# Mutating a minibinder against a VapC family toxin

The target was a type II toxin-antitoxin system VapC family toxin from Actinomycetota.

Target sequence: MIGGRVLDSTAVRAIASGESEYAAALLAVATELGITLAVPATALEEAWRWSTPAERPWLELLAQASPVVVIDLDSVAARETGLLASDTGHPQTEPATAQSVAVALQRDWPVVTRYPDAVLLLSSKVRTETIP

Starting minibinder: MKKFTKKAFEKLAKDLKDDFNIKVKIDGDPDDDDEDNFTVEFYILDSDSDEAIYILRIKKGEPELEPNTDADEDDIKAMASDLFIVLRKALKQ

Predicted starting complex, target first:
Amino acid sequence: MIGGRVLDSTAVRAIASGESEYAAALLAVATELGITLAVPATALEEAWRWSTPAERPWLELLAQASPVVVIDLDSVAARETGLLASDTGHPQTEPATAQSVAVALQRDWPVVTRYPDAVLLLSSKVRTETIP
Amino acid sequence: MKKFTKKAFEKLAKDLKDDFNIKVKIDGDPDDDDEDNFTVEFYILDSDSDEAIYILRIKKGEPELEPNTDADEDDIKAMASDLFIVLRKALKQ
């Protein structure tokens, strides 16, 4: 495996909206080069929750796309995600942000995000790739 | 949001066939300008199966894309990435 990226909810929505050329190119390159795109289930849920009808076909395709691995929020992941937010003093953090950081720390992968400051609030050690 | 149109899919049909091994069937009167209500079915070219892999329905201008649950799961996953790329091209036309 060449490596990977974690997509937070803002990245998922950017890809699904079709408005970010960077996000669209990321999916295409990941497909071509075999780069894994880890999508936390909470990030996908948040994207669906805020989705418009026009965005929903894109979310369906993204969730099924070959480079995408949806990371479930099972009991172990839930504990790790919740404790990350609690132990850093930010229990108000959205689950999608917390799970994205937790997955990024586990895999040593950057988080692709529109809002790197929210990610870095939970961990100064996580790398980010900002969507322009 | 941008809309999918019959004309865009007609223009992309050759690229879909040549570059992605996808056959497109647009269900609707070709002489009708009804871009608000139509269906596009996506098939694997030269498959032994008559089943579409994905079905895009435009109802009152709103897109609804669904995988065909009778289709092979591996085919659904393989086509998803290709369709994501292709549908963006359709929106630009």

All structures and binding changes described here were predicted by a model, not measured.

## Round 1

The binder received Lys77→Arg + Ser81→Ala + Ile85→Val, all in its second helix. Lys77 had grazed target Gln64, Ala65 and Ser66, Ser81 had hydrogen-bonded to Ser66, and Ile85 had no steady contact.

The variant underperformed the starting design in silico and was dropped. Arg77 hydrogen-bonded to the target backbone at Ala65 and Val68, while Ala81 rested on target Thr31 without the serine's bonds. Binder Met1 and Glu62 also lost their contacts, so the cost could not be assigned to one mutation.

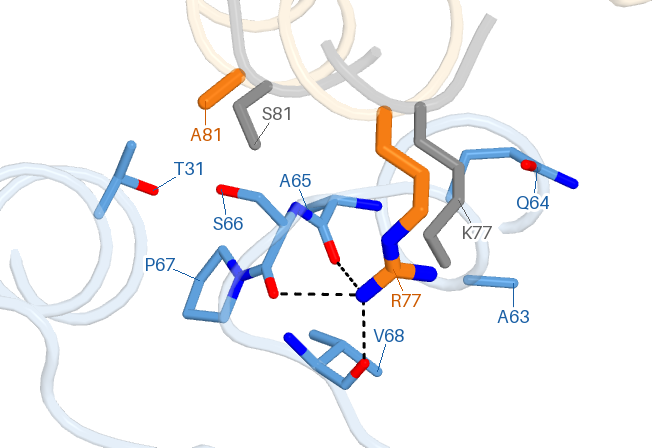
Lys77→Arg and Ser81→Ala near target Thr31 and Ala63 to Val68, with old side chains gray, new ones orange and target residues blue. These views use one predicted model apiece and draw its polar contacts as dashes; a bond that most other predictions lack is treated as absent in the text.

## Round 2

Lys77→Arg + Ala78→Gln + Ile85→Val altered the same helix, where only the lysine of these three had touched the target, and lightly.

The modelled interaction got weaker, and the parent stayed. With no reliable pose, there were no contacts to explain why.

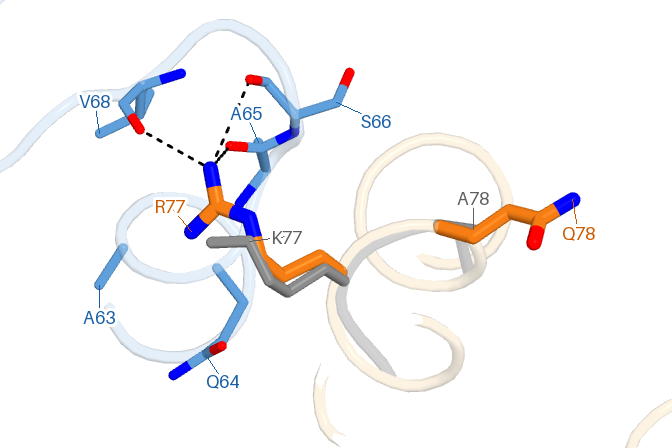
Lys77→Arg and Ala78→Gln beside target Gln64, Ala65, Ser66 and Val68.

## Round 3

Thr69→Pro changed a binder loop residue with no steady target contact.

This variant was far less likely to bind, by the model, and was discarded. It could not be placed confidently. Proline restricts the backbone and removes an amide hydrogen, so it may have distorted the loop leading into the binding helix.

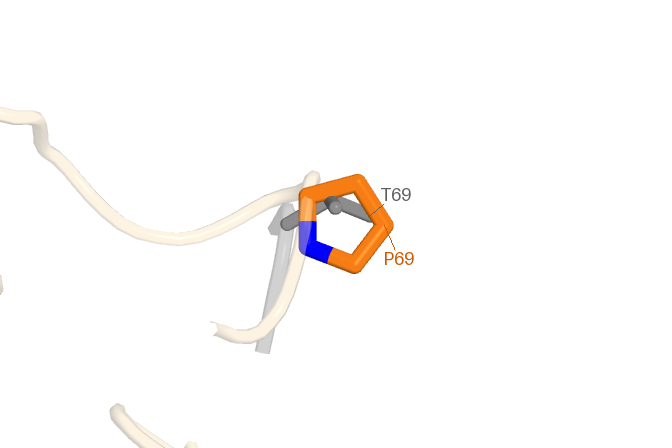
Thr69→Pro, with no target residue close enough to draw.

## Round 4

Asn21→Gly + Asp31→Pro + Ser81→Ala combined two binder loop positions outside the interface with the serine that bonded to target Ser66.

Predicted binding was much weaker, leaving the parent unchanged. No trustworthy pose emerged. Glycine and proline could have disturbed the fold, but their effects were inseparable from the loss of the serine.

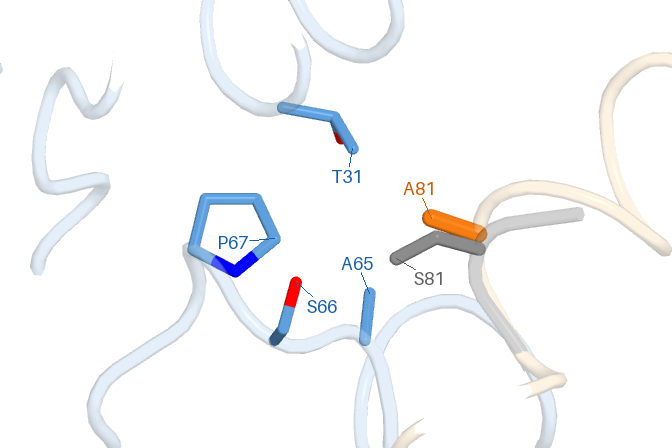
Ser81→Ala near target Thr31, Ala65, Ser66 and Pro67.

## Round 5

Phe84→Gln replaced a ring on the binder's second helix that had nestled among target Ile15, Leu27, Trp58 and Leu61.

The mutant underperformed by a wide margin in silico and was set aside. Although its pose was unresolved, a polar amide would probably be a poor occupant of this hydrophobic pocket, shedding water without finding hydrogen-bond partners.

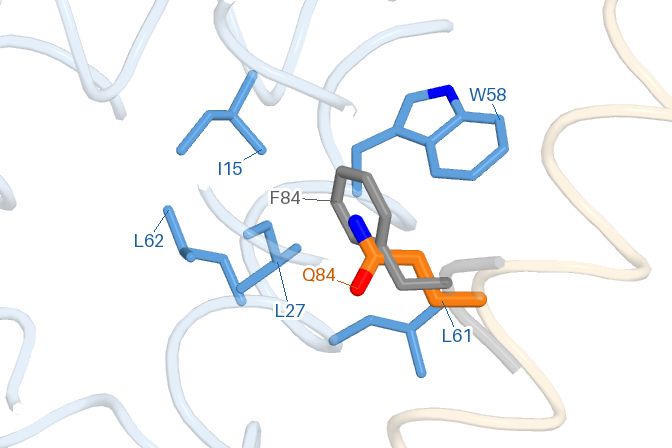
Phe84→Gln among target Ile15, Leu27, Trp58, Leu61 and Leu62.

## Round 6

Next came Leu65→Phe + Lys77→Arg + Phe84→Met. Leu65, on the binder's fourth strand, had lain against target Pro57 and Leu61. Lys77 had brushed the target around Ser66, and Phe84 had occupied the hydrophobic pocket.

The design was predicted to bind much more tightly and became the parent. Phe65 extended its reach to target Trp58. Arg77 hydrogen-bonded to the target backbone at Ala65, Ser66 and Val68, and Met84 kept the pocket filled, now touching Leu62. Broader packing and a better-anchored target loop were both plausible contributors, though Arg77 had also appeared in unsuccessful combinations.

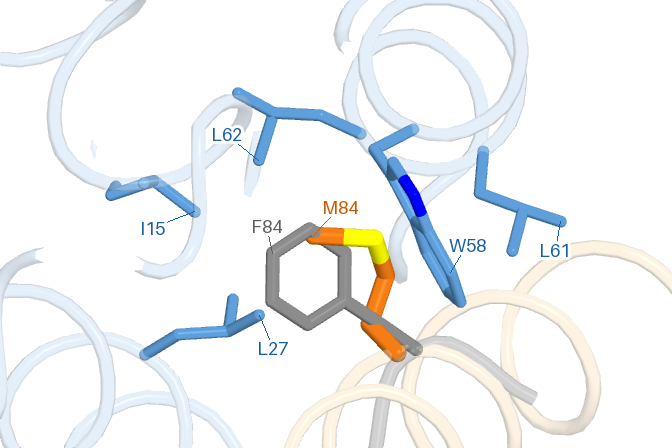
Phe84→Met among target Ile15, Leu27, Trp58, Leu61 and Leu62.

## Round 7

In Lys23→Ala + Ala78→Gln + Asp82→His, binder Ala78 had just grazed target Ser66, while Lys23, on the first strand, and Asp82 had no steady contacts.

The modelled interaction got stronger, and all three mutations were carried forward. Gln78 hydrogen-bonded to target Ser66, His82 brushed Thr31, and Ala23 stayed clear. Elsewhere, binder Ile85 met target Leu27 and binder Lys92 formed a salt bridge with target Glu19. The helix may have seated more fully, but no mutation was isolated.

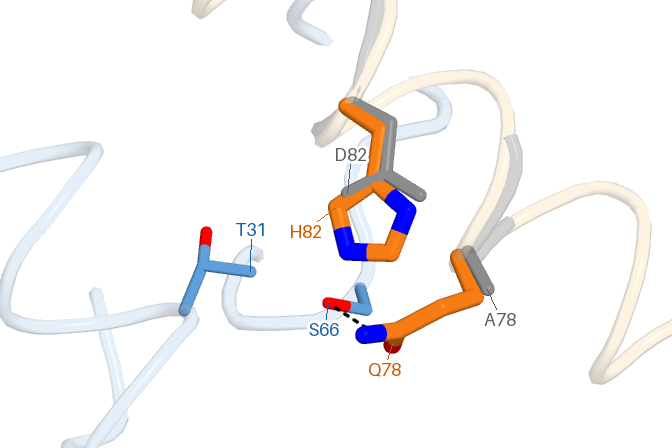
Ala78→Gln and Asp82→His near target Thr31 and Ser66.

## Round 8

Phe4→Leu + Phe65→Leu + Arg88→Met changed three binder residues touching target Trp58. Phe4 lay in a loop, Phe65 also covered Pro57 and Leu61, and the helical Arg88 bonded to the target backbone at Ala16 and Ser17.

By the model, binding became far less likely, so the parent was retained. Leu4 had no steady contact, Leu65 kept only Pro57 and Leu61, and Met88 lay against target Ala24 instead. All three had let go of Trp58, suggesting that covering this ring mattered.

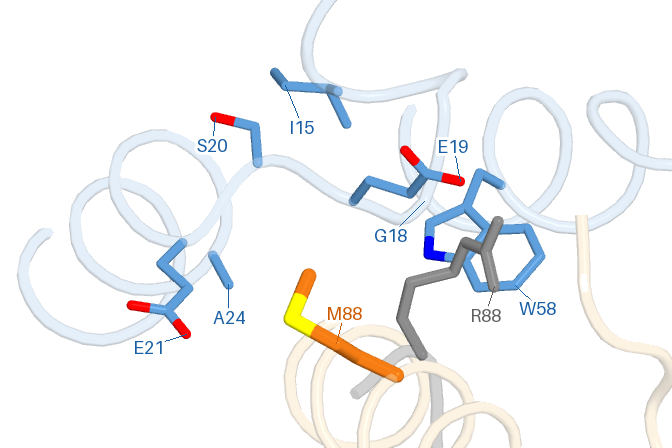
Arg88→Met near target Ile15, Gly18, Glu21, Ala24 and Trp58.

## Round 9

Ser81→Ala was tested alone. In this parent, the binder's serine hydrogen-bonded to target Thr31 and Ser66.

Predicted binding was essentially unchanged, and the serine was kept. Ala81 packed against target Thr31 and Ala65, perhaps offsetting the lost bonds. The salt bridge from binder Lys92 also disappeared without evident cost.

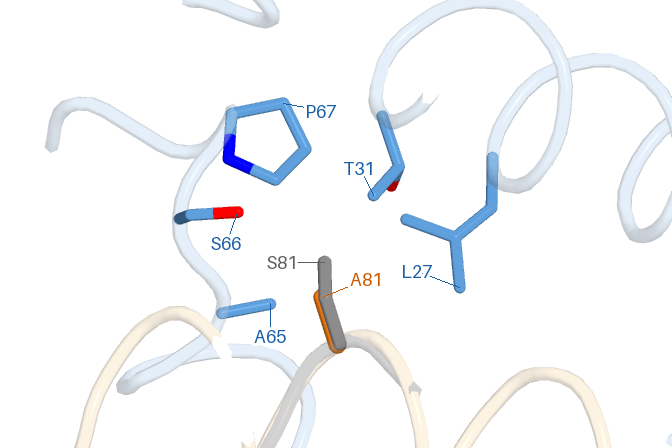
Ser81→Ala near target Leu27, Thr31, Ala65 and Ser66.

## Round 10

Tyr54→Leu replaced a ring on the binder's third strand that had rested on target Leu61.

The variant was predicted to bind more weakly and was not adopted. Leu54 only skimmed Leu61, so it was probably too short to span the gap the tyrosine had crossed.

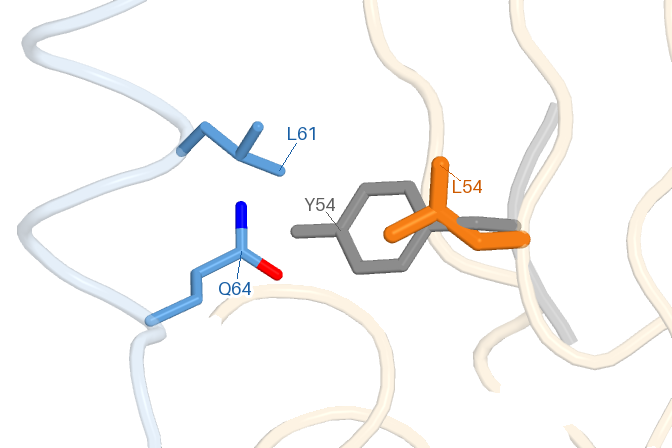
Tyr54→Leu near target Leu61 and Gln64.

## Round 11

The binder took Pro63→Lys + Arg88→Glu + Leu91→Gly. Pro63, on the fourth strand, had lain against target Pro57. Arg88 and Leu91 had both contacted target Trp58, with the arginine also bonding to the backbone nearby.

The modelled interaction got much weaker, and the parent stood. The binder adopted a different pose in which none of the new residues made steady contact. Two charges and a glycine likely stripped away too much nonpolar surface, and glycine may also have loosened the helix.

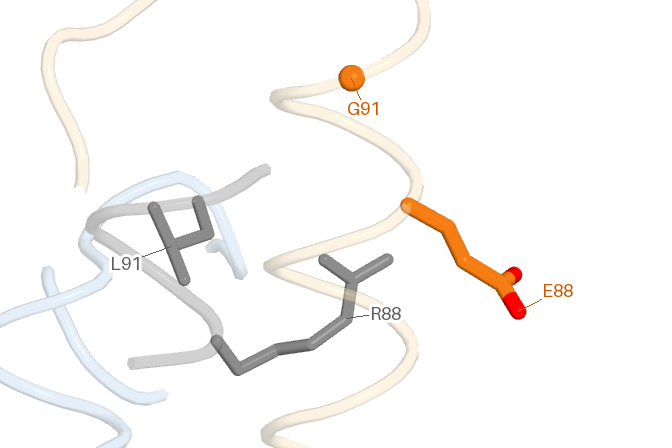
Arg88→Glu and Leu91→Gly, with the old binder laid onto the new pose and no target residue close enough to draw.

## Round 12

Tyr54→Leu + Ile58→Met + Ile85→Val involved the binder's third strand and second helix. Tyr54 had contacted target Leu61, Ile58 had no steady partner, and Ile85 had covered target Leu27, Ala28 and Thr31.

The combination greatly underperformed in silico and was abandoned. Leu54 again barely reached Leu61, Met58 made no steady contact, and Val85 retained only Ala28. The drop exceeded that of Tyr54→Leu alone, pointing to the shorter valine or to an internal effect of Met58.

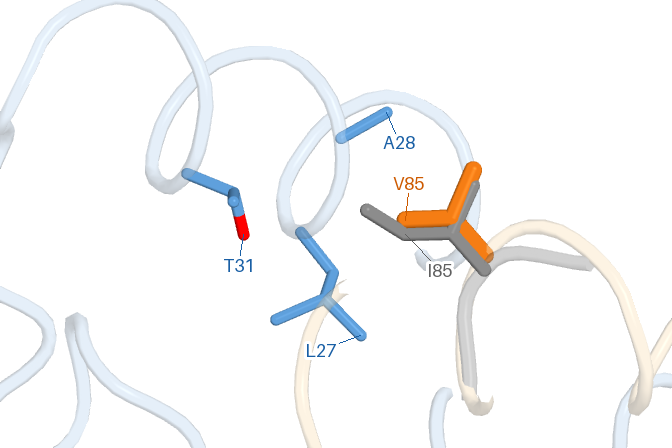
Ile85→Val facing target Leu27, Ala28 and Thr31.

## Round 13

Phe4→Trp enlarged the binder loop residue that had leaned on target Trp58.

The mutant was less likely to bind, by the model, and Phe4 stayed. Trp4 made no steady contact, and binder Pro63 shifted from target Pro57 to Trp58. Since leucine had also lost contact here, the site may require phenylalanine's particular shape.

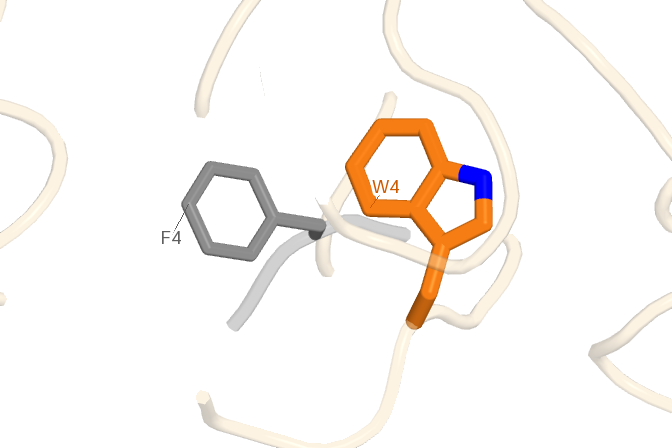
Phe4→Trp, with the old binder laid onto the new pose and no target residue close enough to draw.

## Round 14

Met84→Phe restored the binder's original residue where the methionine had touched target Ile15, Leu27, Trp58 and Leu61.

The two designs performed about equally in silico, so Met84 remained. Phe84 kept those contacts and added target Ala16 and Leu62. The pocket apparently accepted either large hydrophobic residue, suggesting that the gain in round 6 came mainly from Phe65, Arg77 or both.

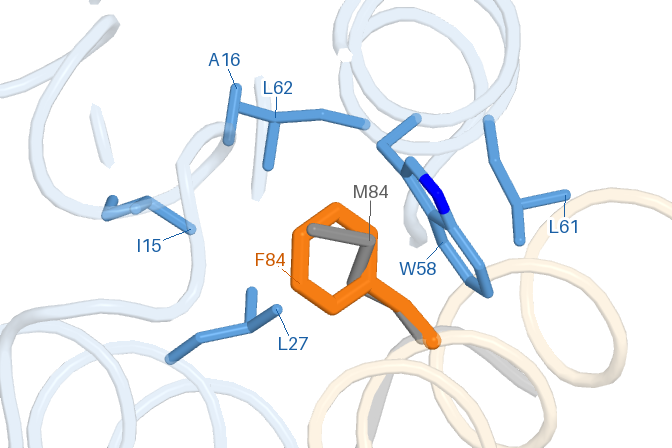
Met84→Phe among target Ile15, Ala16, Leu27, Trp58, Leu61 and Leu62.

## Round 15

Phe65→Ile + Ala80→Val + His82→Ile introduced β-branched side chains into the binder. Phe65 had covered target Pro57, Trp58 and Leu61, Ala80 had sat against Leu61 and Gln64, and His82 had brushed Thr31.

This set was predicted to bind far more weakly and was rejected. Lacking a dependable pose, the cause was uncertain. Losing the ring, crowding position 80 and placing β-branched residues in a helix were all candidates.

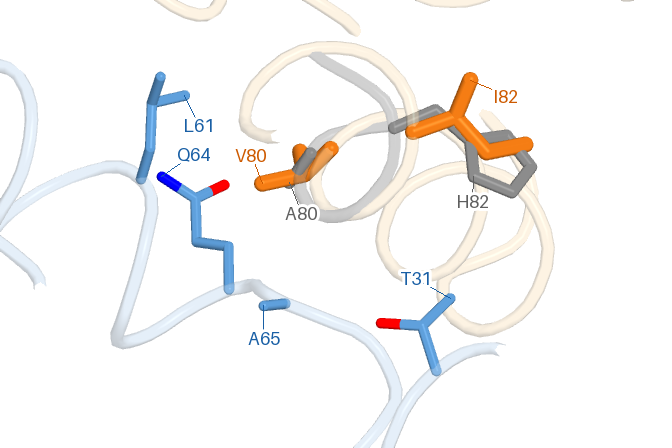
Ala80→Val and His82→Ile near target Thr31, Leu61, Gln64 and Ala65.

## Round 16

His82→Asn + Arg88→Ser + Leu91→Trp ran along the binder's second helix. His82 had grazed target Thr31, Arg88 had reached from target Ala16 and Ser17 to Trp58, and Leu91 had also touched Trp58.

The modelled interaction weakened sharply, and the parent was kept. Asn82 still grazed Thr31, but Ser88 barely reached the target and Trp91 had no steady contact. Binder Gln78 also lost its bond to target Ser66. Poorer packing around Trp58 was again a likely cause.

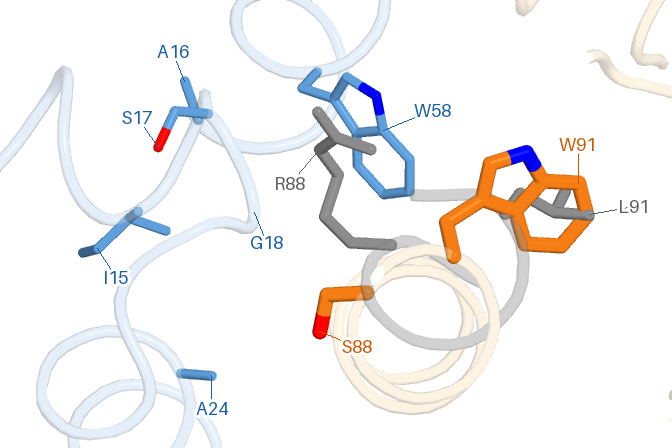
Arg88→Ser and Leu91→Trp near target Ala16, Ser17, Gly18, Ala24 and Trp58.

## Round 17

Arg88→Leu changed only the binder arginine, which had bonded to the target backbone at Ala16 and Ser17 and lain along Ser17, Gly18 and Trp58.

The variant outperformed the parent in silico and replaced it. Leu88 packed against target Ala16, Gly18 and Trp58, and binder Lys92 settled against Gly18. Leucine probably filled this niche without the cost of partly burying a charge. Methionine, glutamate and serine had all lost most or all contact with Trp58, so fit seemed to matter too, although each came with other mutations.

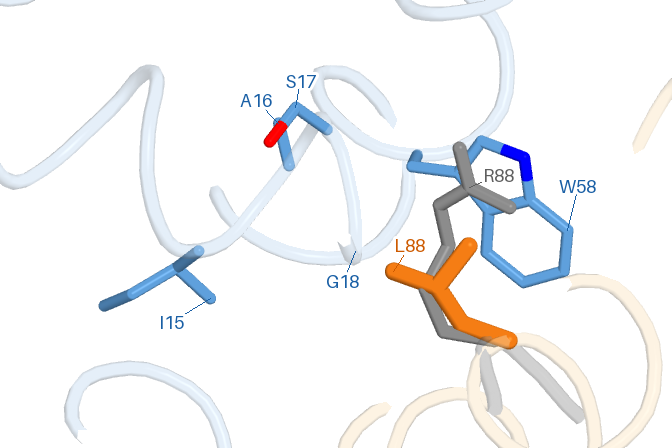
Arg88→Leu near target Ile15, Ala16, Ser17, Gly18 and Trp58.

## The final design and what the target wants

The best design carried Lys23→Ala + Leu65→Phe + Lys77→Arg + Ala78→Gln + Asp82→His + Phe84→Met + Arg88→Leu. It was predicted to bind far more tightly than the starting design, with a confidently modelled interface.

Final sequence: MKKFTKKAFEKLAKDLKDDFNIAVKIDGDPDDDDEDNFTVEFYILDSDSDEAIYILRIKKGEPEFEPNTDADEDDIRQMASHLMIVLLKALKQ

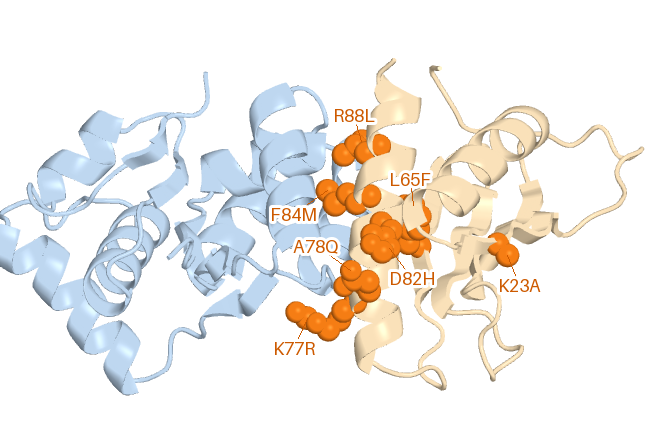
The final complex, with the target pale blue, the binder pale orange and side chains that differ from the start as orange spheres.

The predictions favored close hydrophobic cover over target Trp58 and Leu61. Binder position 84 needed a large nonpolar side chain, methionine or phenylalanine, in the pocket these residues formed with Ile15 and Leu27. Around it, the preferred binder residues were aromatics at Phe4, Tyr54 and Phe65, and aliphatic residues at Ile85, Leu87, Leu88 and Leu91, with Pro63 and the small Ala80 fitting closely alongside. Of these surrounding positions, only 4, 54 and 88 were varied alone.

At the target loop around Ser66, the best models used hydrogen bonds from binder Arg77 and Gln78, though neither was tested in isolation. Position 81 tolerated serine or alanine, and the salt bridge from binder Lys92 to target Glu19 appeared dispensable.

The predictions argued against a polar residue in the pocket, a shorter side chain at binder position 54, tryptophan at 4, proline at 69, and combinations that withdrew packing from target Trp58.